Engineer: The target is a DUF192 domain-containing protein from Clostridia, possibly just one domain of it: MRVLNCKNNQVLVTNLRIANTFFKRLKGLMGEKSLTEGEGLLIIPCNFIHTFFMRFPIGAVFLDNKDYVVKTMEIKPFRISSVVYKAIKVLELPGGVIRKGLVQEGDRLIFIED

The starting binder is an antibody Fv: VH: EVQLVQSGAEVKKPGASVKVSCKASGYRLFLFYMYWVRQAPGQGLEWIGEIGPLAGNTNFNEKFKSRATLTVDTSTSTAYLELSSLRSEDTAVYYCARGTNAAYWGQGTLVTVSS VL: DIQMTQSPSSLSASVGDRVTITCKASQNTQPVVAWFQQKPGKAPKGLIYSATSLLSGVPSRFSGSGSGTDFTLTISSLQPEDFATYYCQQDDRDHLTFGQGTKVEIK

This is the structural model for those sequences.
């Protein structure tokens, strides 16, 4: 499954993983060495995240029910985010994706099955 | 593969209600919006409304807002459209479709409203 | 609500012709525009998403272009299986709107 940003059809993720069970959502990316370019994790349902026991920073993209970006943040390991009340899912991307301007608040994302 | 399988054709009288089902397989229904669209004979496509899977939130074409109800049963992966106070102009093929950019459509359900 | 005005409403063409169908939005939005093909008695089939992106399994003779208010579906070399009705669609967050359709007939 791929993830695109509609504003220029920019590919954000080429290989999406999904965390949709209690244990998978809690685990997230804990214990992994890195998140490389083209990788991403979708956590659903979700309106806040933690980075406890993570080895690397991430870009967090908070999405509403129509996949509009309601908040973005770069998060270091061993942090917890505030609750984002409008969000129902979170896309976790490699650190720096948000700083590069590849995704911004108000953007719309598309999830494409291959 | 992703499939959307709809319930069979229905014949109704004016003033009745109809409930059309759409069973999803090959993907997780909770990830994507479900759209409902209809097509009257010889006419184009008309959007009825949409339902988000997680919170059950809905958005409707104003034309149908007072008469249409959308629901999802996640345990059976089935979405439902109920349309009440049927009129002869509601005669159409009713489709479910997944998401805004992916083109998975049900096979259609003919609803005929005649006196 | 955004209206999608599609033109022409019908056209006749021969196998091998280049076919162009246009769709005009009543307002400039950040358009999530899609194109669909429908044959008689069949459900619509997606061709193009996000104005320009080709869906998997759709032949490369189909292409989408446009931005702002003006969008175009092009079939570079019409094939026998391409005789159908084509619809544009936009999604502006709150509403989906379809064009009225373009019937492509064999000459």
């Amino acid at each position: 499954m791929r993830v695109l940003n509609c504003k220029n059809n920019q590919v954000l993720v080429t290989n999406l993983r999904i965390a949709n069970t209690f244990f998978k959502r809690l685990k997230g990316l804990m214990g992994e060495k890195s998140l490389t370019e083209g990788e991403g994790l979708l956590i659903i349902p979700c309106n806040f995240i933690h980075t406890f026991f993570m080895r690397f920073p991430i870009g967090a993209v908070f999405l509403d029910n129509k996949d509009y970006v309601v908040k973005t943040m770069e998060i270091k390991p061993f942090r917890i985010s505030s609750v984002v009340y409008k969000a129902i899912k979170v896309l976790e991307l490699p650190g720096g994706v948000i700083r590069k301007g590849l995704v911004q608040e108000g953007d719309r994302l598309i999830f494409i099955e291959d | 593969e992703v499939q959307l399988v709809q319930s069979g054709a229905e014949v109704k009288k004016p003033g009745a209600s109809v409930k059309v089902s759409c069973k999803a397989s090959g993907y997780r229904l909770f990830l994507f919006y479900m759209y409902w669209v209809r097509q009257a004979p010889g006419q184009g496509l008309e959007w009825i409304g949409e339902i988000g899977p997680l919170a059950g939130n809905t958005n409707f074409n104003e034309k149908f807002k007072s008469r249409a109800t959308l629901t999802v049963d996640t345990s059976t992966s089935t979405a439902y459209l109920e349309l009440s106070s049927l009129r002869s102009e509601d005669t159409a093929v009713y489709y479910c479709a997944r998401g805004t950019n992916a083109a998975y459509w049900g096979q259609g359900t003919l609803v005929t409203v005649s006196s | 609500d955004i209206q999608m005005t599609q033109s022409p409403s019908s056209l006749s063409a021969s196998v091998g012709d280049r076919v162009t169908i246009t769709c005009k939005a009543s307002q400039n939005t950040q358009p999530v525009v899609a194109w669909f093909q429908q044959k008689p008695g069949k459900a619509p089939k997606g061709l193009i998403y996000s104005a320009t992106s080709l869906l998997s399994g759709v032949p490369s003779r189909f292409s989408g272009s446009g931005s702002g208010t003006d969008f175009t579906l092009t079939i570079s070399s019409l094939q026998p299986e391409d005789f159908a009705t084509y619809y544009c669609q936009q999604d502006d967050r709150d509403h989906l709107t379809f064009g009225q359709g373009t019937k492509v007939e064999i000459k």

What does the site look like?

Analyst: All structures and outcomes here are computed, not measured. Numbering runs sequentially along each chain; binder residues carry VH or VL, and unprefixed residues are the target's.

The site spans strands and loops. VH F30, VH L31 and VH L54 gather around hydrophobic I44. Salt bridges join VH E50 to K66, VH R98 to E113, VL D91 to K66 and R108, and VL R93 to D64. VL S50, VL T52 and VL S53 hydrogen-bond to N9.

Engineer: How does the candidate with VH L54Q, in CDR-H2, fare?

Analyst: It is predicted to be tolerated. Leucine rests against I44, P45 and I88, whereas polar glutamine only grazes I44. A new hydrogen bond from VH Y35 to K66 may offset the loss. The starting design remains the current lead.

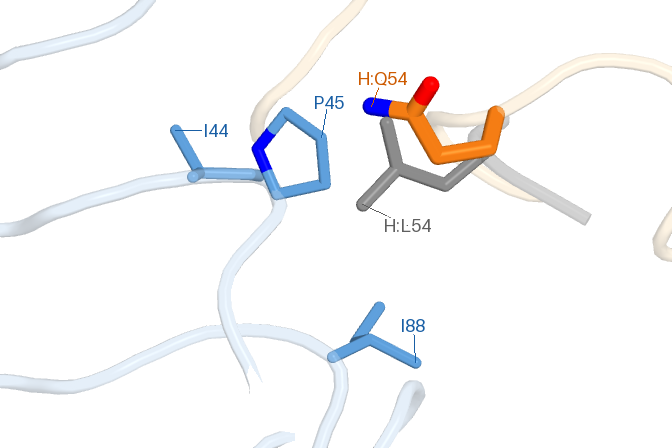
VH L54Q beside I44, P45 and I88, with the old side chain gray, the new one orange and target residues blue. Each close-up shows one of several predicted models, with close polar atoms joined by dashes; the description keeps to bonds found in a majority of the models.

Engineer: What about VL T52S, in CDR-L2?

Analyst: Predicted affinity hardly moves, and the edit is not kept. Serine preserves the hydroxyl and the hydrogen bond to N9, so threonine's methyl group appears dispensable.

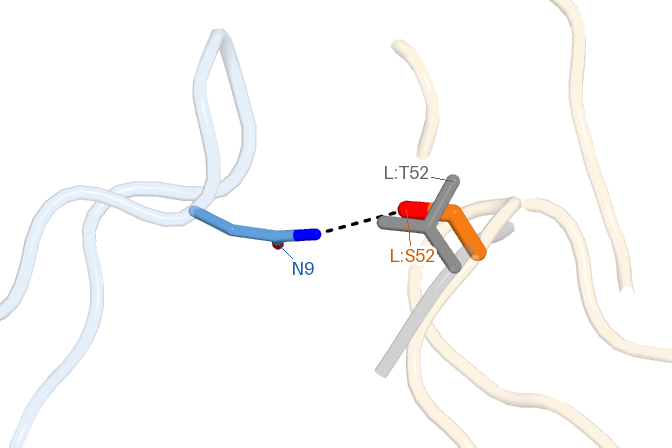
VL T52S beside target N9.

Engineer: And VL T52Y?

Analyst: It scores about level with the current lead, which stays. The bulky tyrosine gives up the hydrogen bond and merely brushes N9. The VL S50 backbone also loses its bond to N9, while VH L31 leaves I44 and VH F30 gains I18. The bond from VL T52 therefore seems optional.

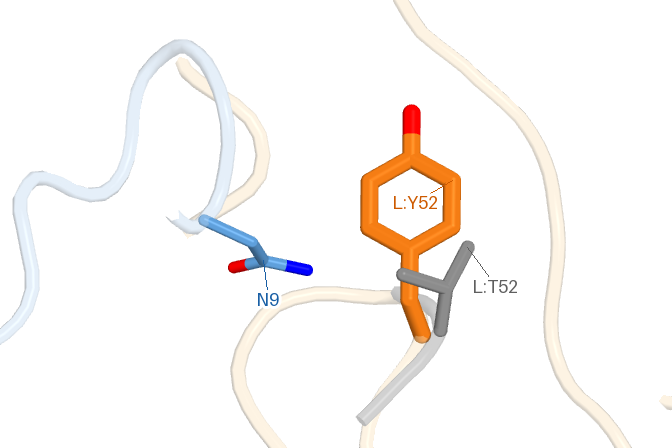
VL T52Y with target N9.

Engineer: What does VH F32Y do in CDR-H1?

Analyst: Predicted affinity increases, and this candidate becomes the current lead. Phenylalanine lies against M1 and F111; tyrosine instead hydrogen-bonds to the F111 backbone and meets E113. Nearby, VH F30 gains I18 and VH L31 loses I44. The likely benefit is the added hydroxyl, which lets an aromatic side chain engage a strand's polar backbone.

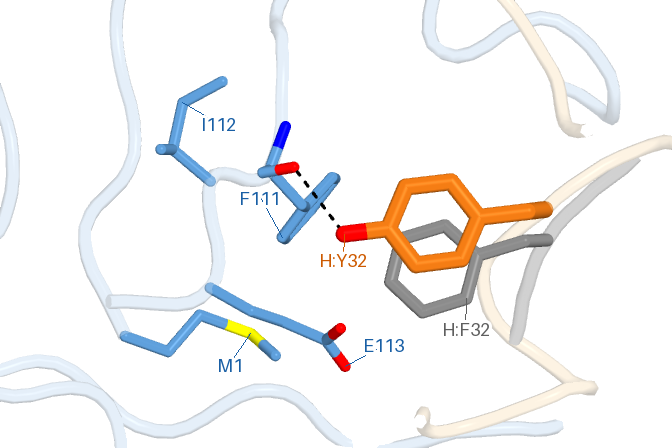
VH F32Y among target M1, F111, I112 and E113.

Engineer: How does VH F30Y, in the same loop, compare?

Analyst: The modelled interface is about as good as before, so phenylalanine stays. Tyrosine keeps the contacts with I18, N20 and I44 and adds a hydrogen bond to N20. That bond may only repay the cost of taking its partners out of water.

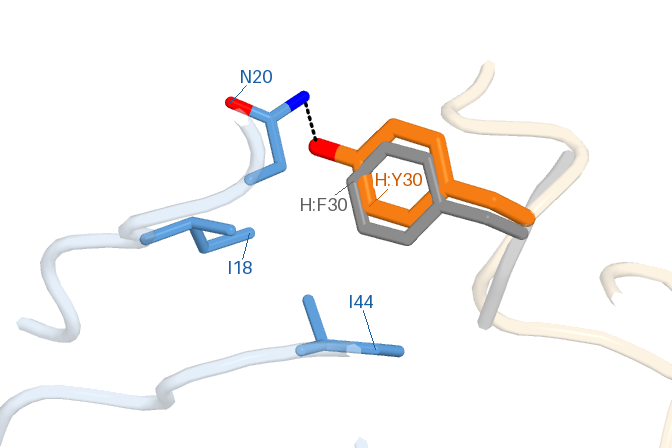
VH F30Y beside target I18, N20 and I44.

Engineer: What about VH F30V + VH T100G, which also involves CDR-H3?

Analyst: The pair is predicted to be tolerated, but is not carried forward. The smaller valine keeps I44 and loses I18 and N20, while glycine removes threonine's glancing contact with R108. Elsewhere, VH E50 settles against K66 and VH N57 against N65, perhaps compensating. The effects of the two edits cannot be separated.

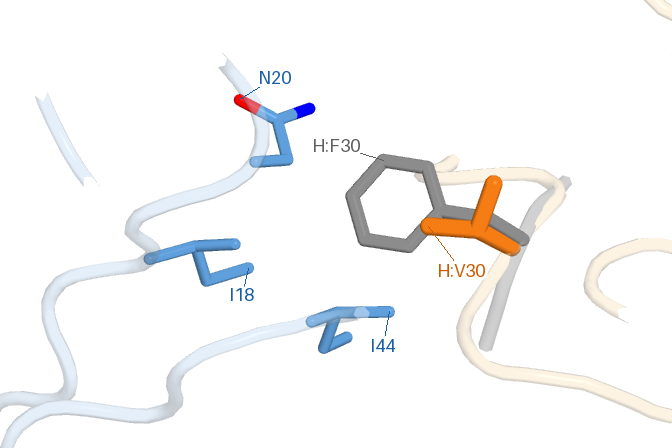
VH F30V with target I18, N20 and I44.

Engineer: What happens with VL R93Y, in CDR-L3?

Analyst: The modelled interface deteriorates, so arginine stays. Tyrosine still leans on Y68, but replaces the salt bridge to D64 with a hydrogen bond and packing. A neutral ring is probably a poorer partner for that carboxylate.

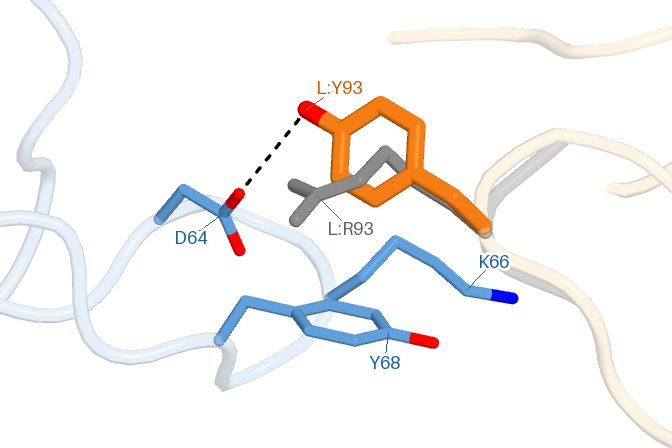
VL R93Y near target D64, K66 and Y68.

Engineer: And VL V32L + VL R93P, in CDR-L1 and CDR-L3?

Analyst: Together they are expected to hurt, and neither is kept. Leucine retains valine's contact with R108 but loses C6. Proline retains Y68 but cannot pair with D64, and it also constrains the backbone. Either edit could be responsible.

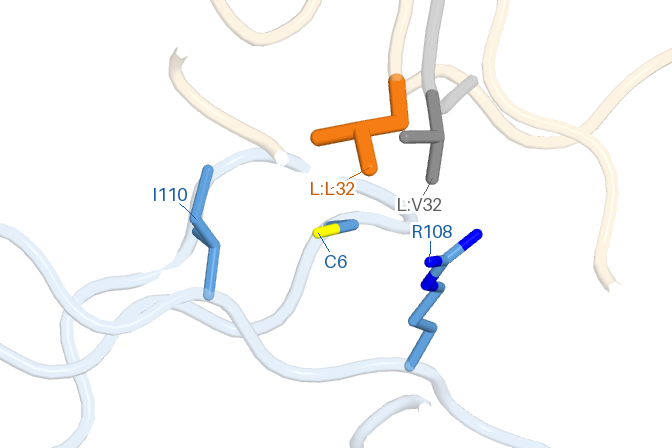
VL V32L beside target C6, R108 and I110.

Engineer: How does VH R28S fare in CDR-H1?

Analyst: It is predicted to be neutral, leaving the current lead in place. Arginine reaches M1 and I18, while the short serine finds no lasting partner. VH L54 picks up I88. This arginine, which makes no salt bridge to the target, seems replaceable.

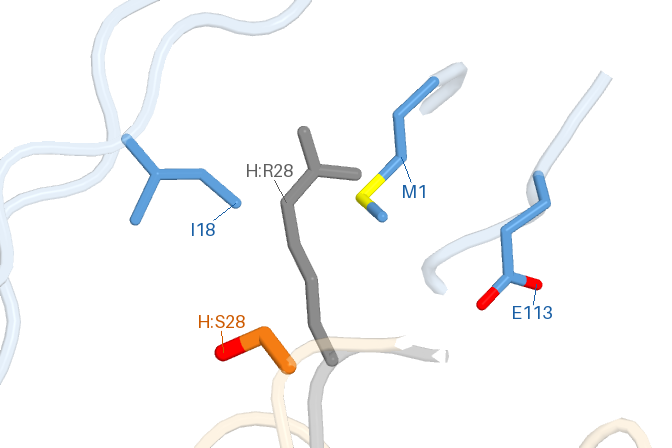
VH R28S near target M1, I18 and E113.

Engineer: What does VH F30G do?

Analyst: Predicted affinity is about unchanged, and the edit is set aside. The ring's packing against I18, N20 and I44 gives way to faint contact with I44 and K89. The VH L31 backbone bonds to K89, VH Y32 and VH E50 gain packing with F111 and K66 respectively, and VH Y33 loses N65. This rearrangement may make up for the missing ring.

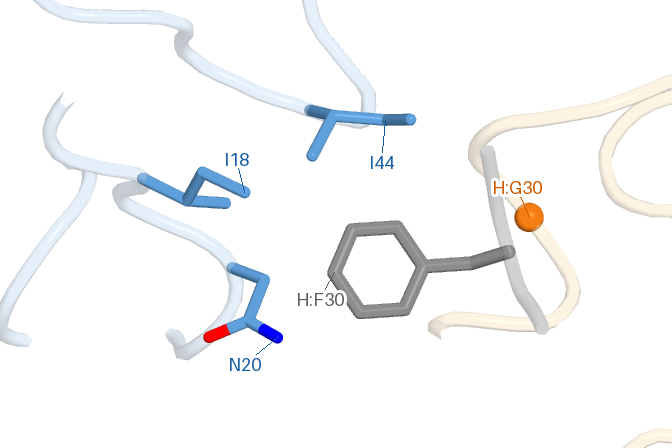
VH F30G alongside target I18, N20 and I44.

Engineer: And VH F30L?

Analyst: It scores alongside the current lead without replacing it. Of the ring's partners, leucine keeps only N20, while VH L54 gains I88. With tyrosine, glycine and leucine all tolerated, as is valine in a pair, this position appears undemanding.

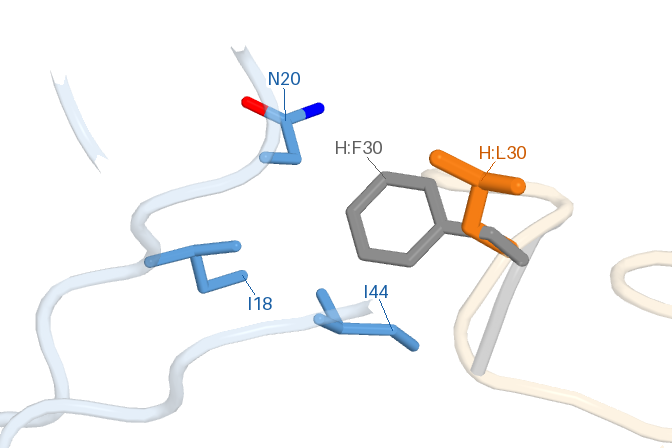
VH F30L near target I18, N20 and I44.

Engineer: What about VL S50D, in CDR-L2?

Analyst: It is predicted to be damaging and is dropped. Serine hydrogen-bonds to N9 through both side chain and backbone. Aspartate loses those bonds and sits against C6, N9 and I110. Placing an unpaired charge beside nonpolar residues plausibly adds to the cost.

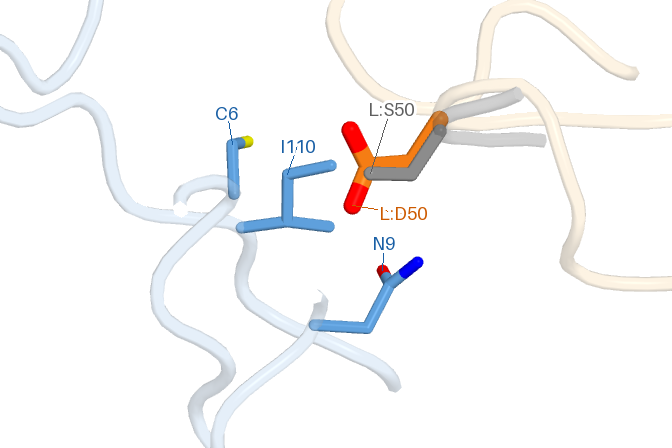
VL S50D among target C6, N9 and I110.

Engineer: How does VL P31T, in CDR-L1, compare?

Analyst: It makes little predicted difference, so proline stays. Proline has no consistent target contact, whereas threonine hydrogen-bonds to the C6 backbone, and VH N57 gains N65. The contacts do not explain why these additions bring no benefit.

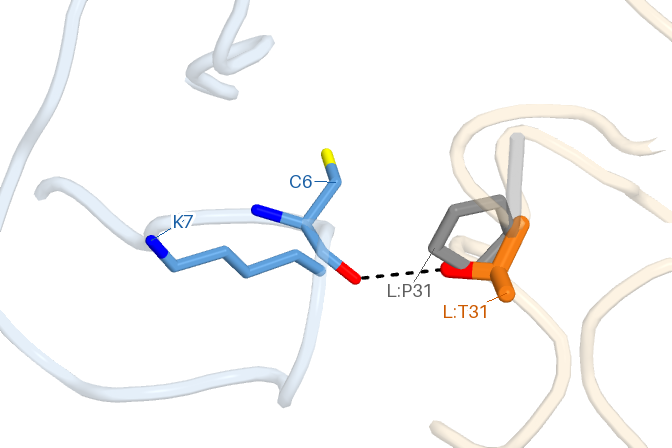
VL P31T beside target C6 and K7.

Engineer: What happens with VL R93V?

Analyst: Predicted affinity decreases, and the current lead stands. Valine keeps Y68 but loses the D64 salt bridge, although VH N57 gains contact with N65. Every replacement tried here retains Y68, which suggests that this packing alone cannot stand in for arginine's reach and charge.

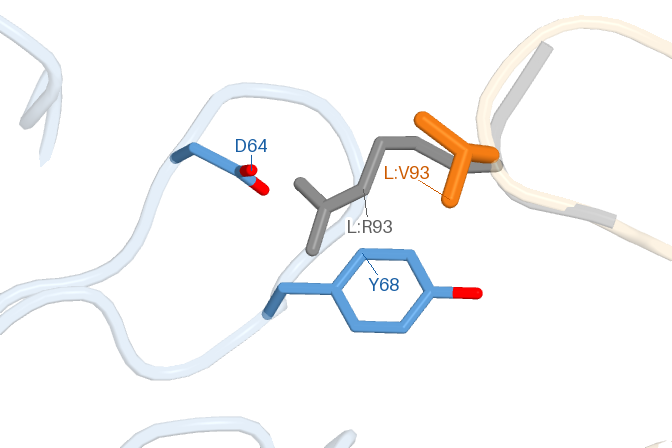
VL R93V with target D64 and Y68.

Engineer: What about VH A55D, in CDR-H2?

Analyst: It is predicted to be advantageous and joins VH F32Y in the current lead. Alanine makes no stable contact, but aspartate hydrogen-bonds to N65 in a target loop, and VH L54 gains I88. That packing also appears in neutral candidates, so the carboxylate accepting a bond from the asparagine is the likelier cause.

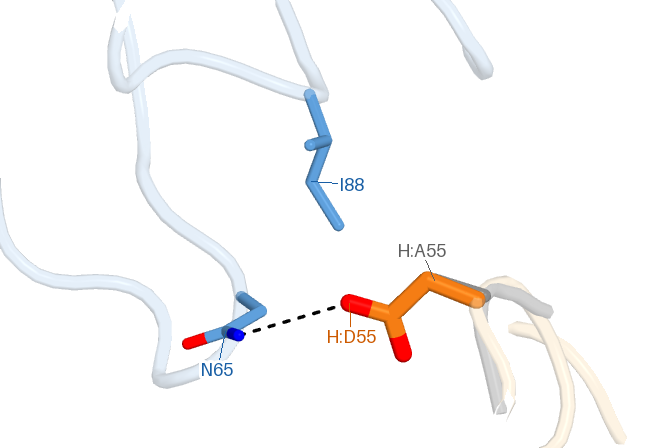
VH A55D beside target N65 and I88.

Engineer: And VH Y33R + VH G52Y, in CDR-H1 and CDR-H2?

Analyst: This candidate scores above the current lead and replaces it. VH Y33 rests on N65 and K66; arginine keeps K66 and hydrogen-bonds to the N65 backbone. Where glycine has no regular partner, VH Y52 fits against N65, I88 and K89 and hydrogen-bonds to K89. VL P31 also gains K7.

The ring may fill unused space while arginine secures the loop, but neither edit can be credited alone. VL R93 loses its D64 salt bridge, so that pairing does not seem essential in this setting.

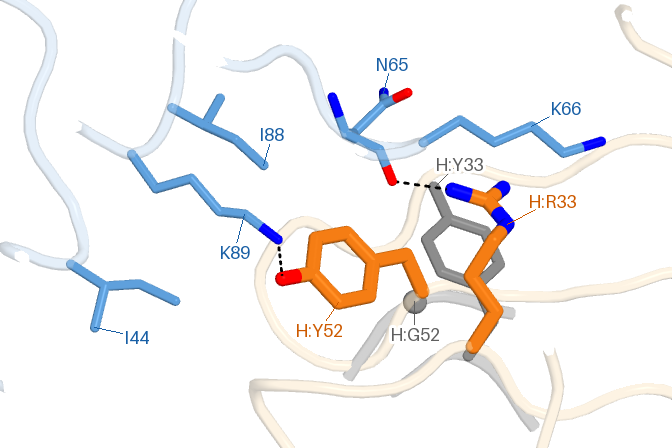
VH Y33R + VH G52Y among target I44, N65, K66, I88 and K89.

Engineer: Which design is best overall?

Analyst: The one carrying VH F32Y + VH Y33R + VH G52Y + VH A55D. It scores far above the start, and its interface is predicted with confidence.

Its sequence is: VH: EVQLVQSGAEVKKPGASVKVSCKASGYRLFLYRMYWVRQAPGQGLEWIGEIYPLDGNTNFNEKFKSRATLTVDTSTSTAYLELSSLRSEDTAVYYCARGTNAAYWGQGTLVTVSS VL: DIQMTQSPSSLSASVGDRVTITCKASQNTQPVVAWFQQKPGKAPKGLIYSATSLLSGVPSRFSGSGSGTDFTLTISSLQPEDFATYYCQQDDRDHLTFGQGTKVEIK

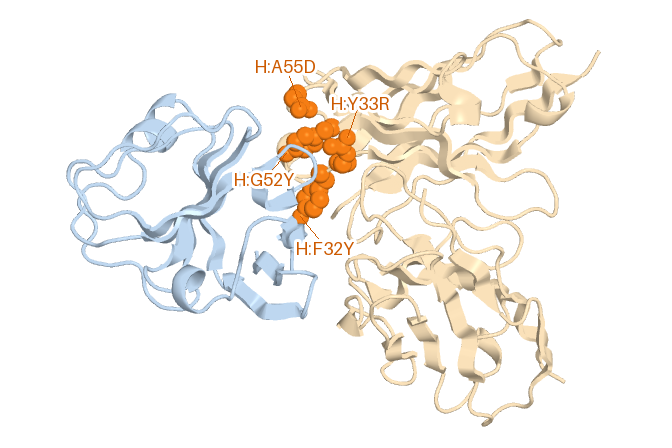
The whole final complex, with the target pale blue, the binder pale orange and side chains that differ from the start as orange spheres.

Engineer: What does this target want from a binder?

Analyst: The predictions favor side chains that combine packing with hydrogen bonding: VH Y32 at the F111 backbone, VH D55 at N65 and I88, and the pair VH R33 and VH Y52 across N65, K66, I88 and K89. Complementary charges persist around them, though no edit probes these: VH E50 and VL D91 at K66, VL D91 at R108, and VH R98 at E113.

They also favor keeping small, neutral VL S50 at N9 and long, basic VL R93, whose backbone bonds to K66 and Y68 in the final model. VH positions 28, 30 and 54 and VL positions 31 and 52 look permissive, and an extra hydrogen bond there need not help. The edits expected to hurt are aspartate at VL 50, tyrosine or valine at VL 93, and the combination VL V32L + VL R93P.